# Nanobody substitutions against a DUF4878 domain-containing protein

The target is a DUF4878 domain-containing protein from the Nitrospinae/Tectomicrobia group: MAHLRSIRVGLAVGILGLWACGPGASTPEGIARRFMDRYYVAIDLRGARELCTGLALSKIDQQLELTRGVEINLDTRKPDVRYRLVDFKERGKLRKVFLFEGEVRVPKAGTYKKRCLITLREKGGAWKVSNFADQDTS

The starting nanobody, numbered sequentially like the target: QVQLVESGGGLVQAGGSLRLSCAASGSLGSIPIMGWYRQAPGKQRELVAAILNWHIIIYADSVKGRFTLSRDNAKNTVYLQMNSLKPEDTAVYYCNVGNNKSYWGQGTQVTVSS

Folding the sequences together gives this model.
């Protein structure tokens, strides 16, 4: 912060607004991408839980119960997951649905294409993931 | 309604091997969490191994390197290959399938004699 690499950066601090225009962390798409990052990429169930309500919350809580006593850490054999947004639809003003396609690379087993639907619902001015489900890619 | 059929338990000497299988049928949905739990007398049920999301396999520390979990998606069946068995592996082993609800098998006894 105190290290301004160039005069251009120092003069634009108030106008640059990168924090104000940020990556869209609170927008529906931003929350959906954070869920993808936490749940599918990092396998961070507790972090994913923070973004959830409804059926999504119930699914995460069930998985936390079923995995109690085992840490998912750097030594866990996790697939390499990359994803992209494929489609977006609105279902009324309070519900948004994102279709992601994931490429899952599993060492010694190959690369797989997977799809998931992430459903968000607005309640009380906040967007939360209300459901997530794998979708058949065929 | 989901139904689970477990098999493969039994009596084995320490250092031996067993292979458990669990076949799931019914209204499973797309890809559930599937795995094995065990409960020894006087102890709480604990996770042994499970398949989570998109090919993630997790193991309890006590079984890493000795047990291998695999899945046959065409048959909705998971297998637990248990090698280098120890007396402390003696327990009833339960298959579990879960999503927003948890389904348990009847359990299969594994007994490892010293």

The structures are models, so every effect on binding is a prediction rather than a measurement.

## S30->D, I33->Y, I57->V

In the starting nanobody, our working design, I33 packs against target L66, S30 grazes target D134, and I57 lies near target T76 and R77. Predicted affinity shows a steep decline. No reliable pose emerges, so any explanation is tentative: D30 might repel target D134, or tyrosine might crowd target L66.

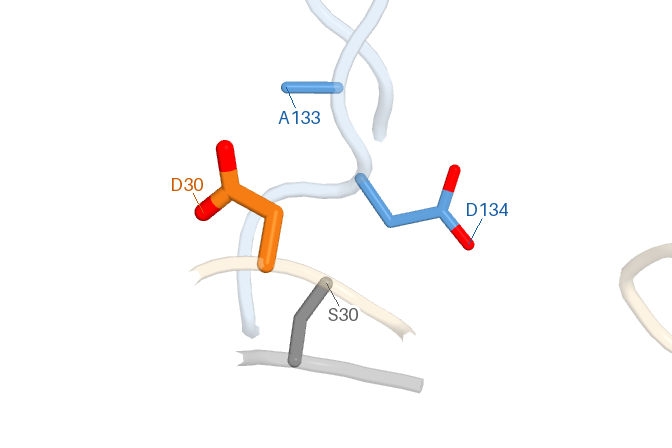
S30->D beside target A133 and D134, with the old side chain gray, the new one orange and target residues blue. Only one of the repeated predictions is pictured each time, with dashes for its possible hydrogen bonds; some don't hold up in repeat predictions, and the text doesn't count them.

## L52->D, Y59->F, N99->S

All these residues make only light contact: L52 with target I43, T67 and I72, Y59 with target V70, and N99 with target K59 and Q62. Given these substitutions, the model expects much weaker binding. It cannot place the nanobody confidently, though an aspartate near the target's isoleucines is a plausible liability.

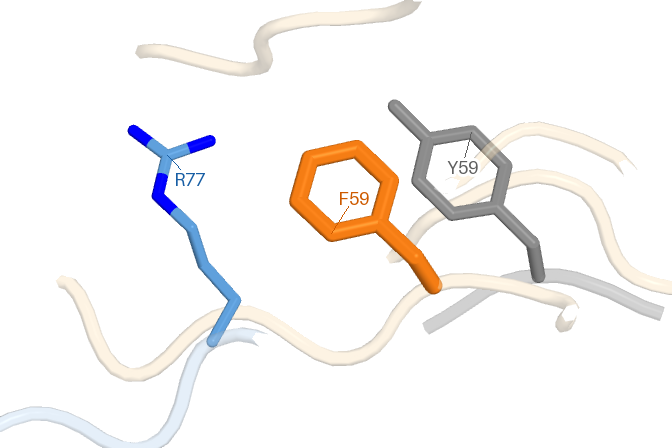
Y59->F, shown with target R77.

## N99->R, K101->R

In CDR3, N99 brushes target K59 and Q62, and K101 just reaches Q62. The arginines render the binder less potent in the prediction. R101 gains a backbone hydrogen bond to target Q62, while R99 stays loosely engaged. Extra positive charge near target K59 may be the cost.

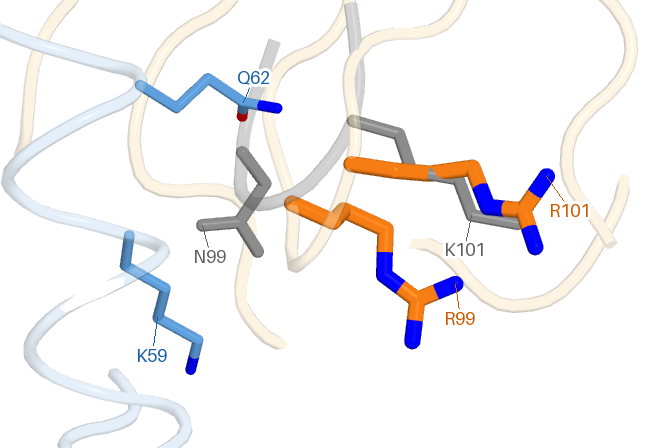
N99->R and K101->R near target K59 and Q62.

## S30->G, N99->L, N100->G

N100 rests against target L55, while S30 and N99 skim target D134 and the K59/Q62 pair, respectively. I'd call this design a predicted loser for binding. G100 hydrogen-bonds through its backbone to target Q62, and binder I33 picks up target Q63, but the L55 packing and D134 contact disappear. The glycines may also loosen their loops.

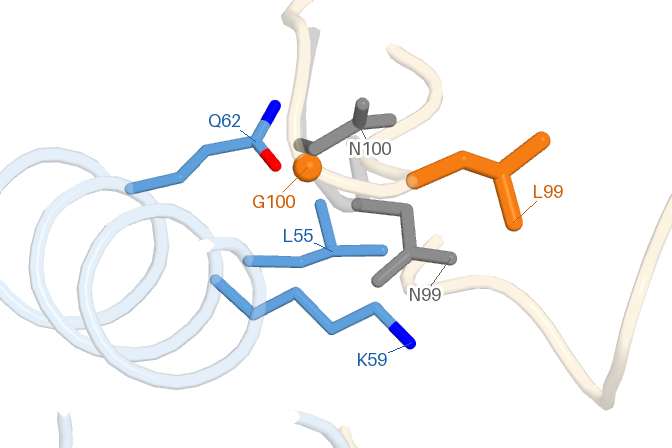
N100->G and N99->L with target L55, K59 and Q62.

## I58->F, Y59->Q, N99->S

I58 nestles against target T67, V70 and I72, with Y59 and N99 at the margins of the interface. Following these substitutions, the modeled complex shows impaired binding. The nanobody shifts, F58 retains only target V70, and binder Y37 stops packing against target L66. New contacts elsewhere in CDR2 evidently don't compensate; I suspect the ring fits this patch less well than isoleucine.

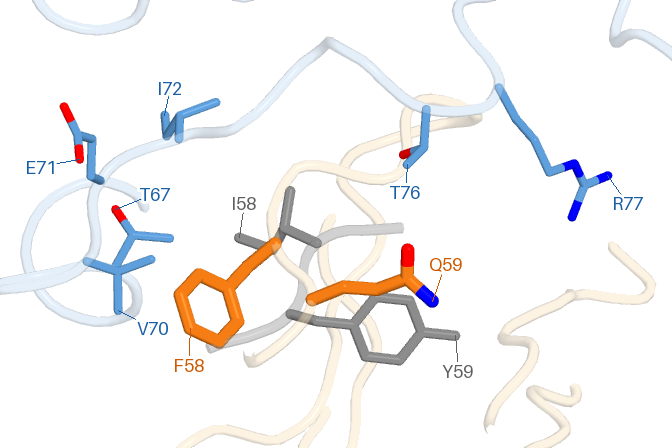
I58->F and Y59->Q with target T67, V70, I72 and T76.

## S30->D, L52->R, N53->Y

N53 packs against and hydrogen-bonds to target Y39; S30 is near target D134, and L52 borders target I43, T67 and I72. The affinity forecast is a sharp drop from the working design, and there is no trustworthy pose. Charges at binder positions 30 and 52 have each accompanied that problem before, but the bulky Y53 could also contribute.

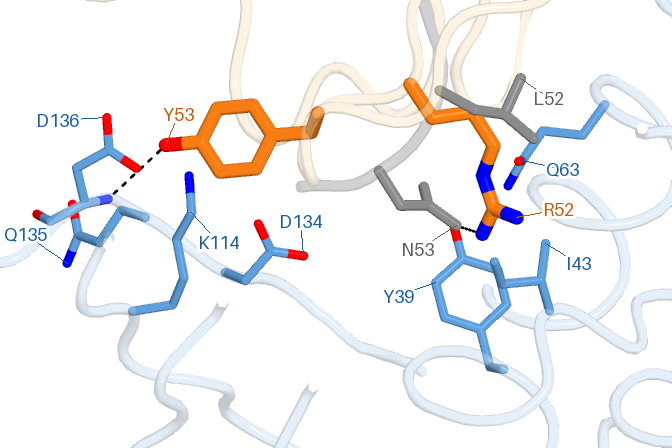
N53->Y and L52->R with target Y39, I43, Q63 and D134.

## N53->I, I56->T

Here N53 gives up its side-chain hydrogen bonding at target Y39, and I56, which packs against target I43 and P79, becomes smaller. With this pair, the model expects greatly improved binding, and it becomes the working design.

I53 lies against target Y39, Y40 and I43, a nonpolar surface well suited to isoleucine. T56 only skims target I43 and the T76–P79 loop, while binder P32 and I33 now pack against target Q63. Better burial at 53, less crowding at 56, or both could let the nanobody seat more closely.

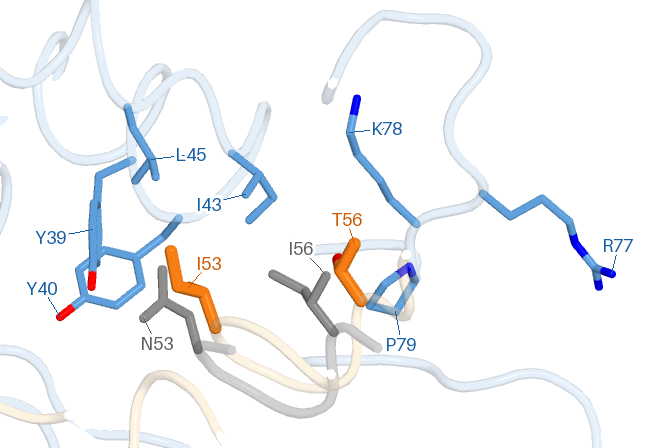
N53->I and I56->T with target Y39, Y40, I43 and P79.

## S30->N, P32->L, G98->F

In the working design, S30 now hydrogen-bonds to target D134, P32 packs against target Q63, and G98 scarcely reaches target Q62 and L66. These substitutions make the binder more potent in the model, and all are carried forward.

F98 spreads across target K59, Q62, Q63 and L66, along one face of a helix. L32 contacts target K59, Q63 and F132, with a backbone hydrogen bond to Q63. N30 packs against target A133 and hydrogen-bonds to both side chain and backbone of D134, and binder H55 gains a bond to target K114. Burying the helix face, including the aliphatic stems of its polar residues, probably helps, though the credit can't be divided.

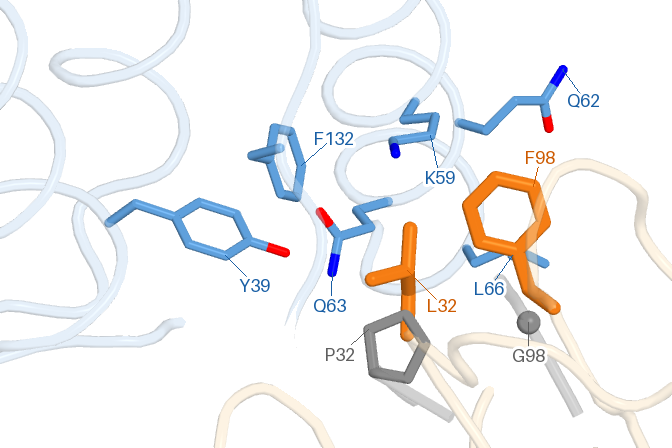
P32->L and G98->F against target K59, Q62, Q63, L66 and F132.

## G29->S, H55->Y, S102->N

H55 packs against target V106 and Y112 and hydrogen-bonds to K114. G29 has no persistent partner, and S102 grazes target L66. I'd call the set neutral for predicted binding, so the working design stays. Y55 extends its packing to target V104 and K114, N102 meets L66, and S29 brushes D136. Lost hydrogen bonds, from binder 55 to target K114 and binder N30 to target D134, may offset those gains.

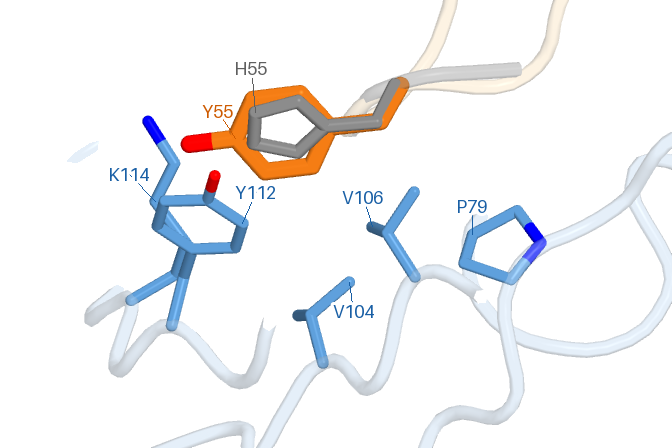
H55->Y with target V104, V106, Y112 and K114.

## H55->Y, S102->N

The same substitutions at H55, on the target's strands, and S102, beside target L66, now come without G29->S. The computed complex shows essentially unchanged binding, and the pair is not kept. Y55 packs broadly and this time hydrogen-bonds to target K114, while N102 again meets L66. So G29->S seems to matter little, and lost hydrogen bonds alone can't explain why the added packing brings nothing.

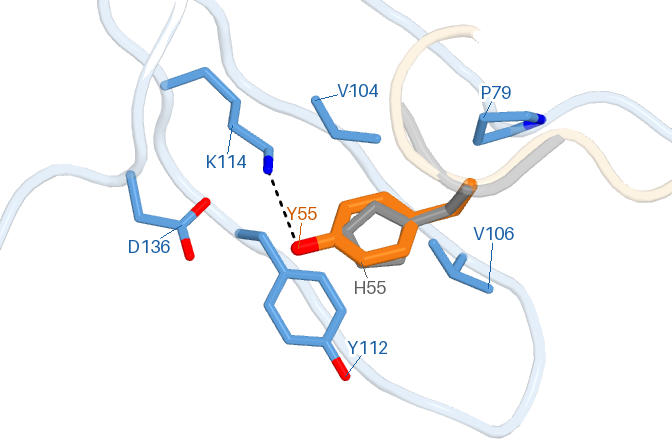
H55->Y among target V104, V106, Y112, K114 and D136.

## I53->S, T56->A

I53 covers target Y39, Y40 and I43, while T56 sits lightly on the target's T76–P79 loop. Predicted affinity shows no real departure from the working design, which stands. S53 hydrogen-bonds to target D134 and, through its backbone, to K114. Binder W54 gains target M36, and binder I57 pairs backbone to backbone with target R77. With a small residue at 56, polar contacts can apparently replace the isoleucine's packing.

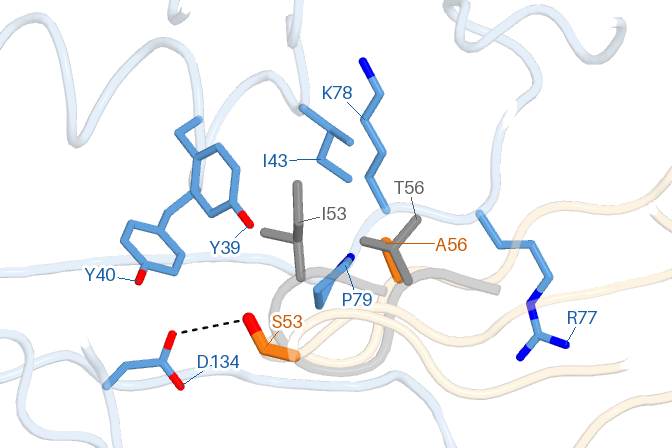
I53->S and T56->A with target Y39, Y40, I43, R77 and D134.

## I31->A, I33->L, H55->Y

I31 has no steady partner, I33 packs against target Q63 and L66, and H55 contacts target V106, Y112 and K114. The model expects about the same binding, so nothing is adopted. L33 keeps only target L66, Y55 again packs more widely, and binder N30 loses its bonds to target D134. Leucine appears to be an adequate partner for L66.

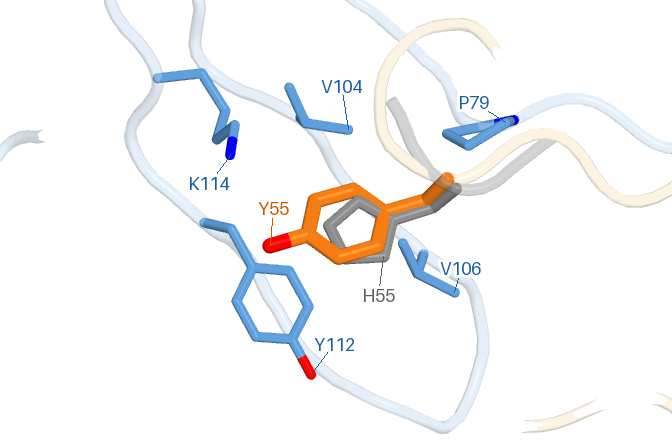
H55->Y beside target P79, V104, V106, Y112 and K114.

## I53->L, I58->V, S102->E

I53 lies on target Y39, Y40 and I43, I58 on target T67, V70 and I72, and S102 near target L66. These substitutions leave the binder less potent by prediction. L53 loses target Y40, V58 keeps only V70, and binder H55 loses its bond to target K114. E102 bonds to target Q62, and binder L52 moves against target T67 and I72. Since 53 tolerates even serine, I lean toward the shortened 58 as the cause, though it isn't isolated.

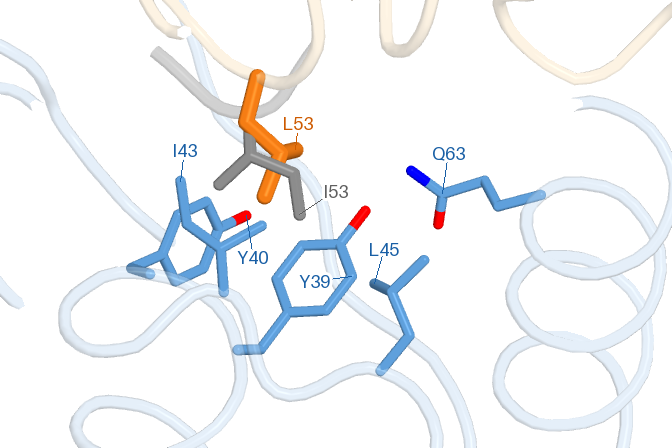
I53->L with target Y39, Y40 and I43.

## N30->V, I53->N, Y59->W

N30 hydrogen-bonds to target D134, I53 sits on the target's Y39/Y40/I43 patch, and Y59 grazes target V70. I'd call this a predicted tie, leaving the working design in place. V30 simply packs against target D134, N53 now bonds to it, and W59 stays peripheral. Binder H55 and I57 form backbone hydrogen bonds with target R77. Asparagine's return at no apparent net cost suggests that I56->T mattered in the earlier gain.

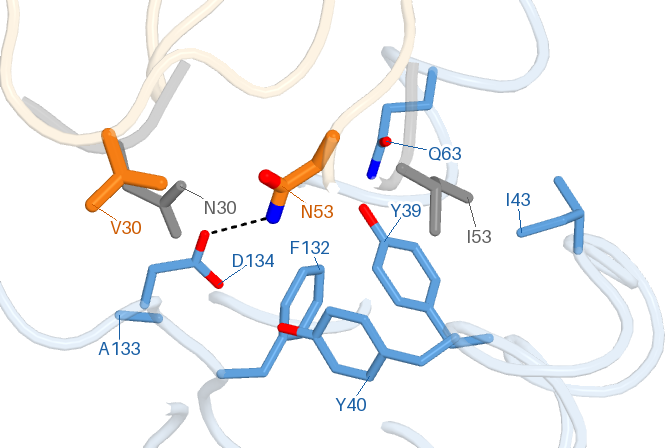
I53->N and N30->V with target Y39, Y40, I43 and D134.

## L32->Y, L52->Q, N96->Y

L32 sits among target K59, Q63 and F132; L52 lightly touches target T67 and I72, and N96 target L66. After these substitutions, modeled binding is severely impaired. Y32 hydrogen-bonds to target K59 and the F132 backbone but loses Q63, Y96 packs against L66, and Q52 remains loosely engaged. Binder N30 and H55 lose hydrogen bonds to target D134 and K114. The larger rings may disturb the fit, and glutamine may suit its largely nonpolar neighbors poorly.

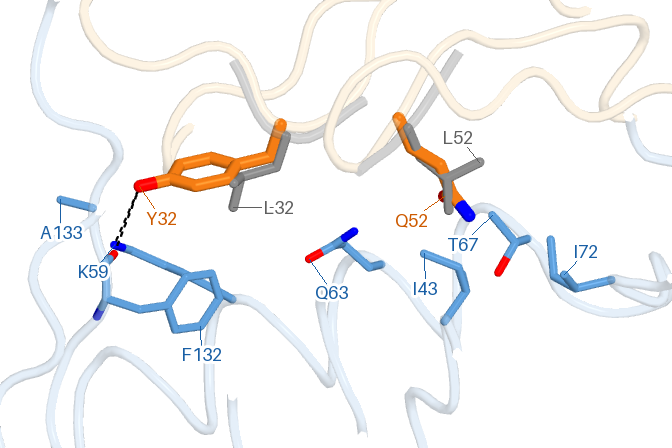
L32->Y and L52->Q with target K59, Q63, T67, I72 and F132.

## L32->I, F98->R

L32 and F98 share target K59 and Q63, with L32 also reaching F132 and F98 reaching Q62 and L66. Predicted affinity falls far below the working design. The pose moves: I32 keeps only target Q63, and R98 packs against L66 while bonding to the backbone of target L66 and R68. Binder N30 loses its bonds to target D134. Uncovering the helix face is the likely cost, perhaps compounded by arginine's charge near target K59.

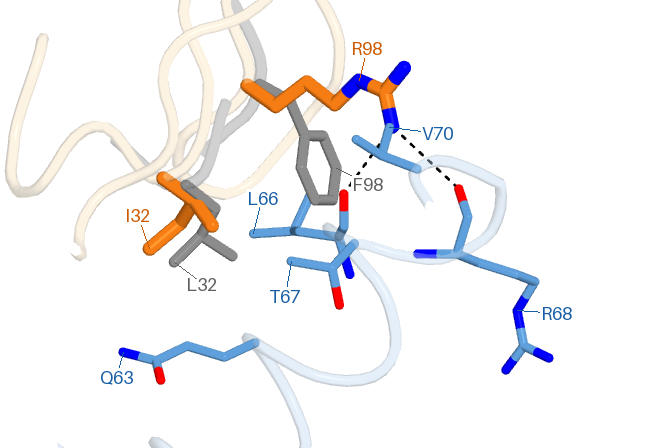
F98->R and L32->I with target Q63, L66 and R68, the old binder laid onto the new pose.

## I33->G, L52->Y, T56->Y

I33 packs against target Q63 and L66, L52 borders target T67 and I72, and T56 skims target I43 and the T76–P79 loop. Given these changes, the model expects diminished binding. Y52 packs against target T67 and Y56 against I43, I72, K78 and P79, but G33 makes no lasting contact. Binder L32 and I58 lose packing against target Q63 and T67, respectively. Bulk in CDR2 seemingly cannot repay lost contact with the helix.

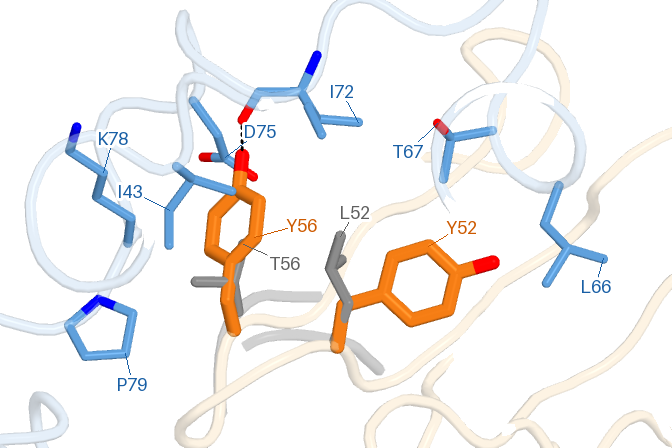
T56->Y and L52->Y with target I43, T67, I72, K78 and P79.

## W54->G, H55->G, N100->D

W54 packs against target Y40, V81, G102, V104, K114, C116 and D134, and hydrogen-bonds to D134. H55 contacts target V106, Y112 and K114, while N100 grazes target L55 and K59. The substitutions render the binder neither more nor less potent in the prediction, and are not kept.

The glycines make almost no contact. D100 packs against target K59, possibly helped by opposite charge, binder L52 meets target I72, and binder T56 gains target I43 and a bond to the R77 backbone. These modest gains don't convincingly explain why losing the tryptophan costs so little.

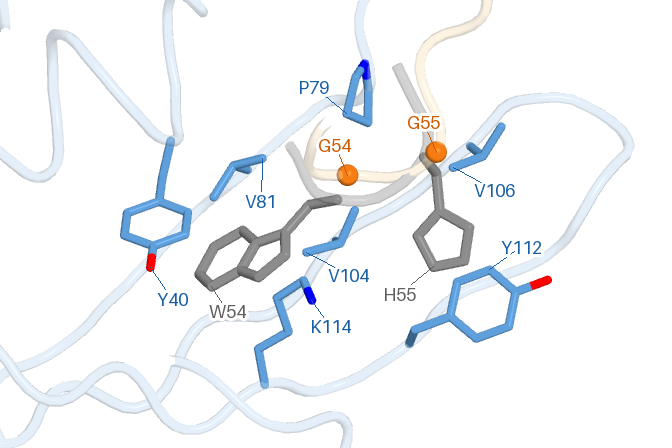
W54->G and H55->G with target Y40, V81, V104, V106, Y112 and K114.

## The best design and what the target wants

The best design combines S30->N, P32->L, N53->I, I56->T and G98->F. Its interface is modeled with confidence, and its predicted binding is far better than at the start: QVQLVESGGGLVQAGGSLRLSCAASGSLGNILIMGWYRQAPGKQRELVAAILIWHTIIYADSVKGRFTLSRDNAKNTVYLQMNSLKPEDTAVYYCNVFNNKSYWGQGTQVTVSS

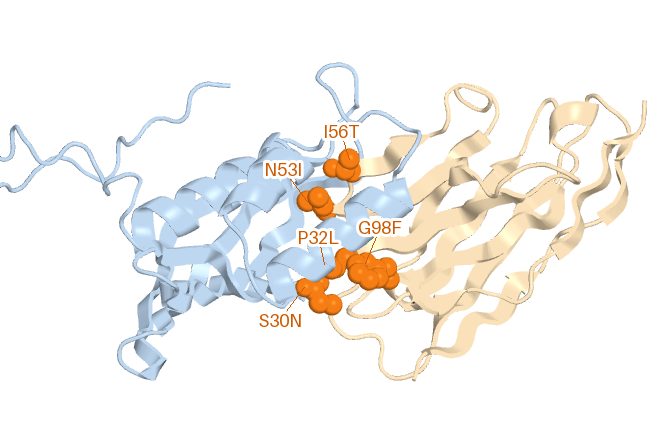
The final complex, with the target pale blue, the binder pale orange and side chains that differ from the start as orange spheres.

The predictions favor nonpolar cover for the target's K59–L66 helix face: leucine at binder 32, isoleucine or leucine at 33, and phenylalanine at 98, with framework Y37 and W104 also against target L66. They favor isoleucine at binder 58 against target T67, V70 and I72, with binder L47 alongside and leucine retained at 52.

Near the target's T76–P79 loop, a small residue at binder 56 looks preferable. With that in place, binder 53 can either pack isoleucine against target Y39, Y40 and I43 or offer serine or asparagine to target D134. Asparagine at binder 30 complements that aspartate, though valine is tolerated. Binder W54 and H55 contact the target's strands extensively, but the predictions don't establish that either is essential.

In the binder, the predictions disfavor aspartate at 30, tyrosine or isoleucine at 32, glycine or tyrosine at 33, charged or polar residues at 52, resizing 58, and arginine at 98 or 99. Each was tried alongside other substitutions, so these warnings are inferences about individual positions.